# Minibinder variants against an Actinomycetes cupin

Target, a cupin from Actinomycetes (possibly one domain of the protein): MTYVDLFQSAVRLAEVGGRIEVGERRMVGDAPGWQVAVFRVETDAELHADLWEMHPSSDEVVCVWSGGLRIVLRDAVGDGEGPPVALGPGGAFVVPRGRWHRLEADGPVEVMSIGVRTGTHLEPRADGVGVRG

Starting minibinder, 81 residues: MTEKERLDIEIEAVHAEMESLIKNNKGLTAEQLKEQAEALFEKGMGIIKQMKAAGANPAFGISNLEIFGLALKQKYEKKAQ

Predicted complex (target, then binder):
């Protein structure tokens, strides 16, 4: 029986065998399995709003515990962006595997992420290209 | 100012330097960018060690170091091609 403070530690779900482990939150690397991680952040910078992320190994659930969040998906072809999807407390969005995305917020937010981060790719947003049209 | 508050300021400054380097590296070779990125990452990890020793929660600091570190690594590897 293990207590977990999700603002300090992550939960990792093994793909096989039903094992659950508690450990440090990892954003990158080759650790297998699904990670449940929670972020308490104050600004867009802490959400890495200037970076696109892509997770090739699973879909990702992004869920808001408090505050407001917007998810922006990059178009599959070209350099365009889809419209922001707004999430409030209890709202969740499933980012499809392989889709480039970023998160933004205007103020404090608590966000839960569930996904497999193996093979994560990052790209800076293109210079001189507007975030929204 | 408490030791925890000071360490928060210090790690956030490292994150900001890494983010700036991600955006502004046109004049650097792959090796120069790698050296700067690794120096910043090591500096950040030193701060994380101090946070752990002080009983502060290092989760945010580690998360950003990993994300910005990977972004920089992908950048200097691309420059080296």
């Amino acid at each position: 029986m293990t207590y977990v403070d999700l603002f300090q530690s992550a939960v990792r779900l093994a793909e096989v065998g039903g094992r659950i482990e508690v450990g440090e939150r990892r954003m990158v690397g080759d650790a297998p399995g699904w990670q449940v991680a929670v972020f308490r952040v104050e600004t867009d910078a802490e959400l890495h709003a200037d970076l696109w992320e892509m997770h090739p190994s699973s879909d990702e659930v992004v869920c808001v515990w408090s505050g407001g969040l917007r998810i922006v998906l990059r178009d599959a072809v070209g350099d365009g962006e889809g419209p922001p999807v707004a999430l409030g407390p209890g709202g969740a969005f499933v980012v499809p595997r392989g889709r480039w995305h970023r998160l933004e917020a205007d103020g404090p937010v608590e966000v839960m992420s569930i996904g497999v981060r193996t093979g994560t790719h990052l790209e800076p947003r293109a210079d001189g290209v507007g975030v929204r049209g | 100012m408490t030791e925890k508050e000071r360490l928060d300021i210090e790690i956030e400054a490292v994150h900001a330097e890494m983010e700036s380097l991600i955006k502004n590296n046109k004049g650097l070779t792959a090796e120069q960018l790698k050296e700067q990125a690794e120096a910043l990452f090591e500096k950040g990890m030193g701060i994380i060690k101090q946070m752990k020793a002080a009983g502060a929660n290092p989760a945010f600091g580690i998360s950003n170091l990993e994300i910005f570190g990977l972004a920089l690594k992908q950048k200097y590897e691309k420059k080296a091609q």

The modelled site lay across loops and strands of the target, including Arg25 to Val28, His48, Asp50, Leu51 and Thr120 to Pro124, along with the helical Glu46. The binder's third helix made most of the contacts. Its first helix lay by target Asp50, and the loop before its third helix reached target Phe7 and Gln8.

All structures were computed, and the effect of each change was judged from the predicted interface rather than measured. Each design was compared with the parent sequence, meaning the best one up to that point.

## Tyrosine in place of Ser63

Tyrosine in place of Ser63, in the binder's third helix, ranked far worse. Serine had hydrogen-bonded to target Arg25 and rested against Met27, whereas the tyrosine design could not be placed reliably on the target. The ring was probably too large for the space.

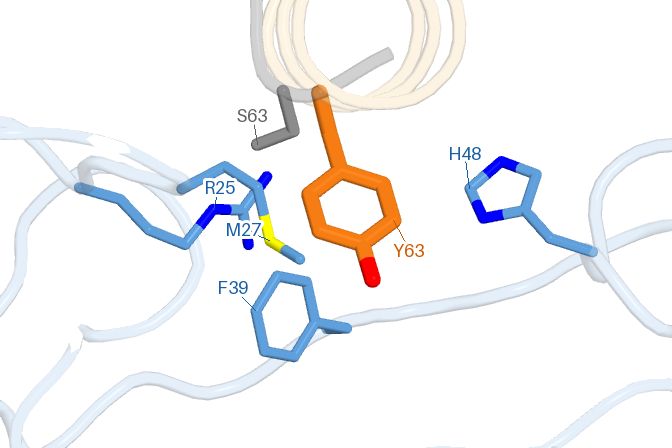
Tyrosine (orange) in place of binder Ser63 (gray), with target Arg25, Met27, Phe39 and His48 in blue. Here and below, any dashes link polar atoms that lie close in one sampled model; some don't hold up in repeat predictions, and the text doesn't count them.

## Leucine in place of Gln74

With leucine in place of Gln74, further along the same helix, the design ranked far worse. Glutamine had hydrogen-bonded to the backbone of target Leu122, in a strand. Leucine has no polar group to do this, which may be why no dependable complex was predicted.

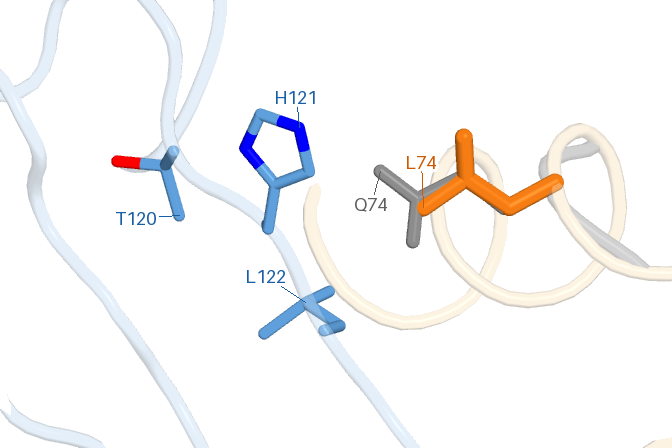
Leucine in place of Gln74, overlaid on the parent's pose beside target Thr120, His121 and Leu122.

## Lysine in place of Ile67

Lysine in place of Ile67 ranked far below the parent sequence. From the middle of the third helix, isoleucine had nestled among target Met27, His48 and Leu122. The variant's position on the target was uncertain, plausibly because burying a charge among these largely nonpolar neighbours is costly.

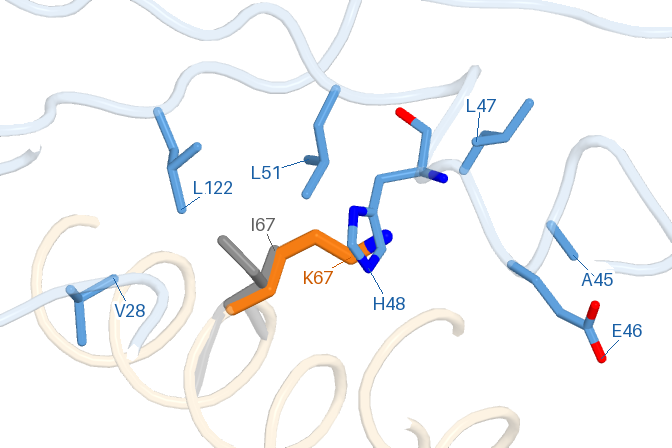
Lysine in place of Ile67, overlaid on the parent's pose near target Val28, His48, Leu51 and Leu122.

## Tryptophan in place of Glu66

The design with tryptophan in place of Glu66 ranked far worse. This third-helix glutamate had lain against target Arg26 and Val28, forming a salt bridge with Arg26 and a hydrogen bond to the Met27 backbone. A bulky indole cannot reproduce a carboxylate's interactions, and no convincing arrangement emerged.

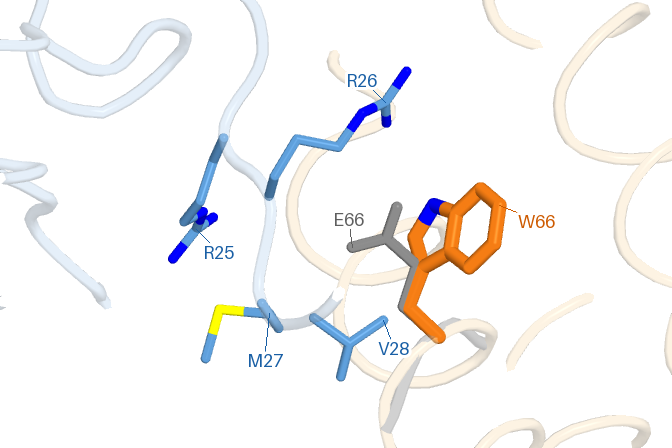
Tryptophan in place of Glu66, overlaid on the parent's pose along target Arg25 to Val28.

## Tyrosine in place of Phe68

Tyrosine in place of Phe68 ranked about the same and was not kept. Either ring reached from the third helix to target His48 and Leu51, so the added hydroxyl appeared to be tolerated without contributing.

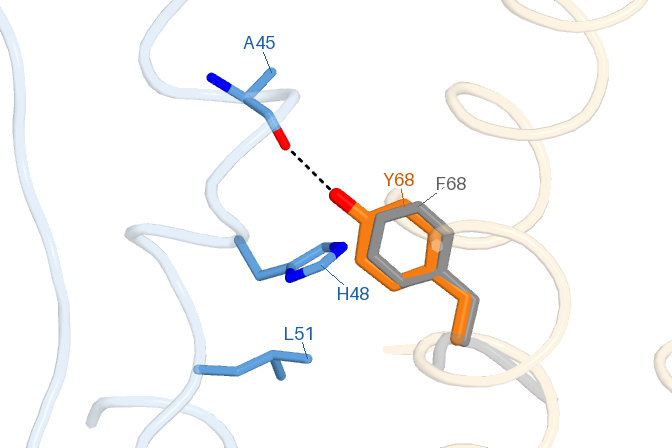
Tyrosine in place of Phe68, with target Ala45, His48 and Leu51.

## Methionine in place of Glu19

Methionine in place of Glu19, in the first helix, ranked better, and this design became the parent sequence. Glutamate had held a negative charge near target Asp50, while methionine fitted against both Asp50 and Leu51. Added nonpolar contact, perhaps with relief of repulsion, apparently outweighed the lost contact between binder Ala59 and target Gln8.

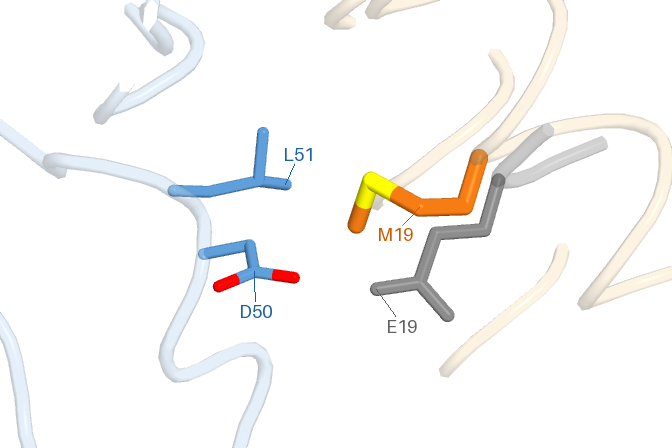
Methionine in place of Glu19, with target Asp50 and Leu51.

## Leucine in place of Phe60

Leucine in place of Phe60 ranked better and was carried forward with Met19. Near the start of the third helix, phenylalanine had touched target Glu46; leucine touched Val41 as well, suggesting that the smaller side chain seated more easily. Elsewhere, binder Ala59 regained target Gln8 and binder Asn64 hydrogen-bonded to the target's Glu46 backbone, while binder Lys52 lost its salt bridge to target Glu24.

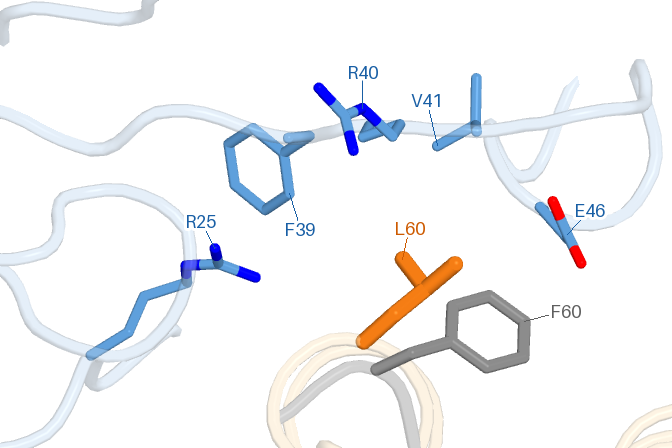
Leucine in place of Phe60, with target Arg25, Phe39, Arg40, Val41 and Glu46.

## Tyrosine in place of Met19

With tyrosine in place of Met19, the design ranked worse. Tyrosine touched and hydrogen-bonded to target Asp50 but gave up Leu51, and binder Lys23 no longer leaned on Asp50. Nonpolar contact seemed to be worth more than the new hydrogen bond and a restored salt bridge from binder Lys52 to target Glu24.

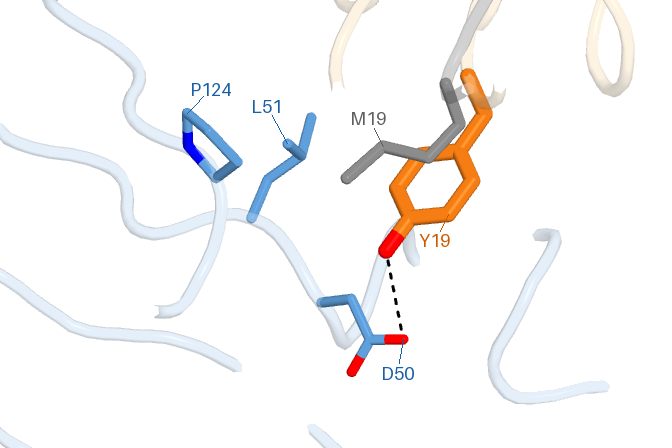
Tyrosine in place of Met19, with target Asp50, Leu51 and Pro124.

## Methionine in place of Glu66

Methionine in place of Glu66 ranked far worse. It could supply neither the salt bridge to target Arg26 nor glutamate's hydrogen bond to the Met27 backbone, and the binder's placement became unreliable. Since a slender side chain fared poorly just as tryptophan had, the missing carboxylate was a likelier cause than bulk.

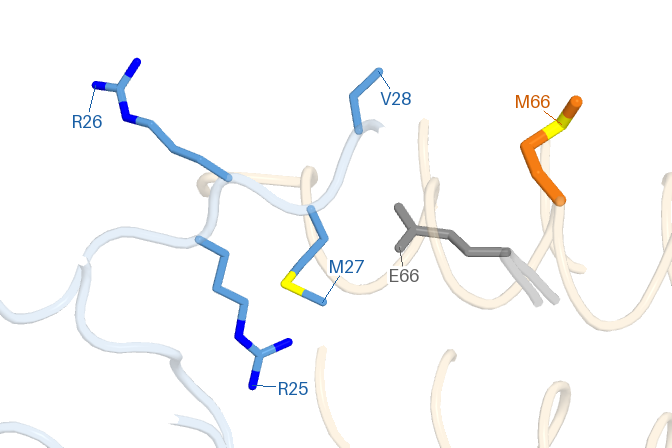
Methionine in place of Glu66, with target Arg25 to Val28.

## Proline in place of Ser63

The design carrying proline in place of Ser63 ranked far worse. Proline touched target Met27 and Phe39 but lacked serine's hydrogen bond to Arg25, and it may have strained the helix. Binder Asn57 and Ala59 stopped packing against target Gln8, and new hydrogen bonds, from Asn57 to Gln8 and from the Ala59 backbone to Arg25, evidently did not compensate.

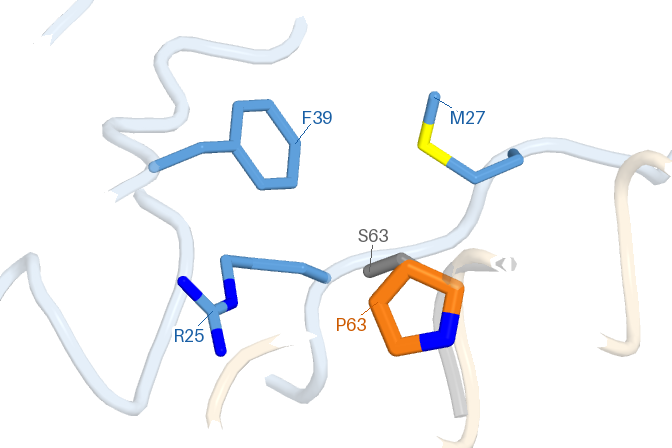
Proline in place of Ser63, with target Arg25, Met27 and Phe39.

## Asparagine in place of Ile62

Asparagine in place of Ile62 ranked better and joined Met19 and Leu60 in the parent sequence. Neither residue at this third-helix position touched the target consistently, so the contacts did not explain the gain.

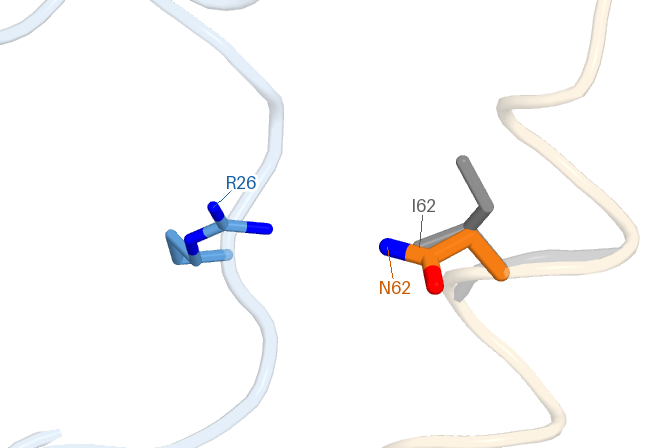
Asparagine in place of Ile62, with target Arg26.

## Glutamate in place of Ser63

Glutamate in place of Ser63 ranked far worse. It traded serine's hydrogen bond to target Arg25 for a salt bridge and lay against Arg25, Met27 and Phe39, contacts that looked favorable in themselves. Taken with tyrosine and proline, this suggested that the position needed a side chain both small and able to hydrogen-bond.

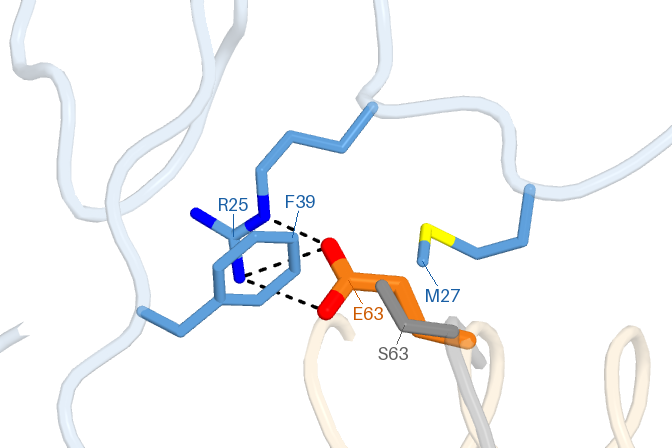
Glutamate in place of Ser63, with target Arg25, Met27 and Phe39.

## Tryptophan in place of Asn57

Tryptophan in place of Asn57, in the loop before the third helix, ranked worse. Asparagine had hydrogen-bonded to the backbone of target Phe7 and rested on Gln8, whereas tryptophan only grazed Gln8 and Glu24. Losing that hold probably mattered more than a new hydrogen bond from the binder's Ala59 backbone to target Arg25.

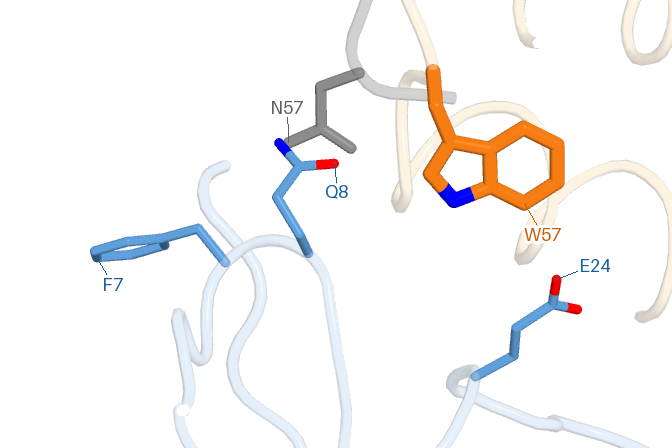
Tryptophan in place of Asn57, with target Phe7, Gln8 and Glu24.

## Glutamate in place of Lys23

Glutamate in place of Lys23, in the first helix, left the ranking essentially unchanged and was not adopted. A salt bridge with target Asp50 gave way to neighbouring negative charges, while binder Lys75 gained a salt bridge to target Asp127. Either the new pair offset the loss or the original one contributed little.

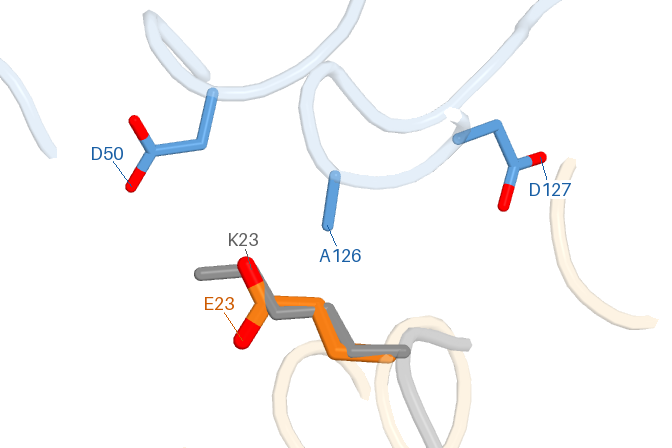
Glutamate in place of Lys23, with target Asp50, Ala126 and Asp127.

## Threonine in place of Gln74

With threonine in place of Gln74, the design ranked worse. In the parent sequence, glutamine hydrogen-bonded to the backbone of target Thr120 and Leu122 and lay against His121. Threonine merely brushed Leu122, and binder Leu70 lost touch with target Thr120. Together with the leucine result, this implied that both reach and polarity mattered.

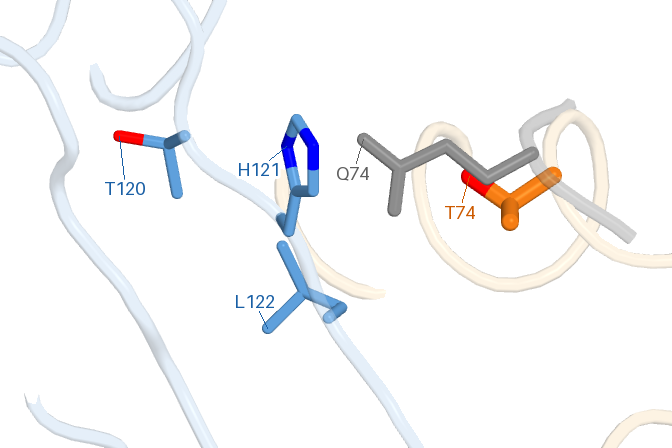
Threonine in place of Gln74, with target Thr120, His121 and Leu122.

## Glycine in place of Asn64

Glycine in place of Asn64, in the third helix, ranked about level with the parent sequence and was not kept. The hydrogen bond to the backbone of target Glu46 disappeared, leaving only faint contact with His48, so that bond appeared dispensable.

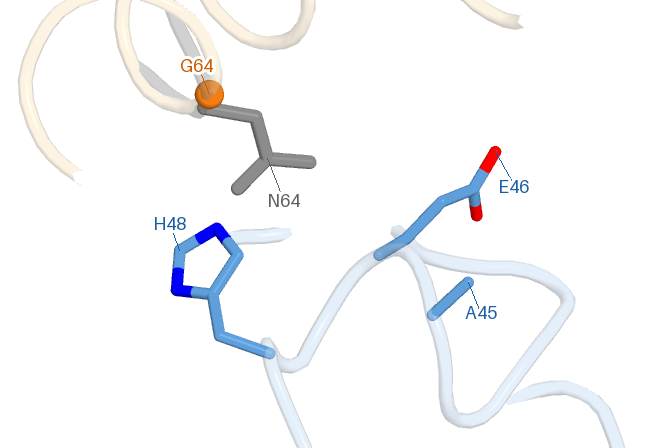
Glycine in place of Asn64, with target Ala45, Glu46 and His48.

## Methionine, leucine and asparagine in place of Glu19, Phe60 and Ile62

The best design overall combined these three changes. It ranked far better than the start, and its interface was predicted with confidence.

Final sequence: MTEKERLDIEIEAVHAEMMSLIKNNKGLTAEQLKEQAEALFEKGMGIIKQMKAAGANPALGNSNLEIFGLALKQKYEKKAQ

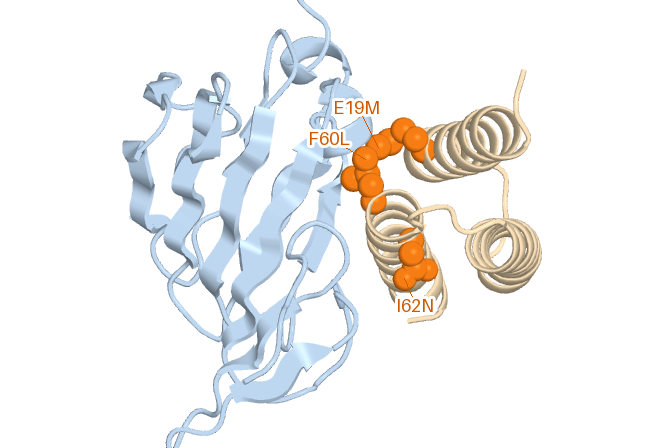
The whole final complex, with the target pale blue, the binder pale orange and the changed side chains Met19, Leu60 and Asn62 as orange spheres.

## What this target wants from a binder

The predictions favored a third helix with a nonpolar centre and precisely fitted polar side chains around it. Binder Ile67 sat among target Met27, His48 and Leu122. The accompanying polar residues were a small Ser63 for target Arg25, an acidic Glu66 for target Arg26 and the Met27 backbone, and a Gln74 long enough to hydrogen-bond to the target backbone at Thr120 and Leu122. In the preceding loop, binder Asn57 suited the backbone of target Phe7.

On the flanks, medium-sized nonpolar side chains were preferred over the aromatics compared with them: binder Met19 against target Asp50 and Leu51, and binder Leu60 against target Val41 and Glu46. Asparagine was favored over isoleucine at binder position 62 for no evident reason, while Lys23, Asn64 and Phe68 each tolerated the one change tried.

The predictions argued against lysine at binder position 67, larger residues or proline at 63, loss of the carboxylate at 66, a short or nonpolar residue at 74, and a bulky ring at 57. An extra salt bridge or hydrogen bond did not by itself ensure a better ranking.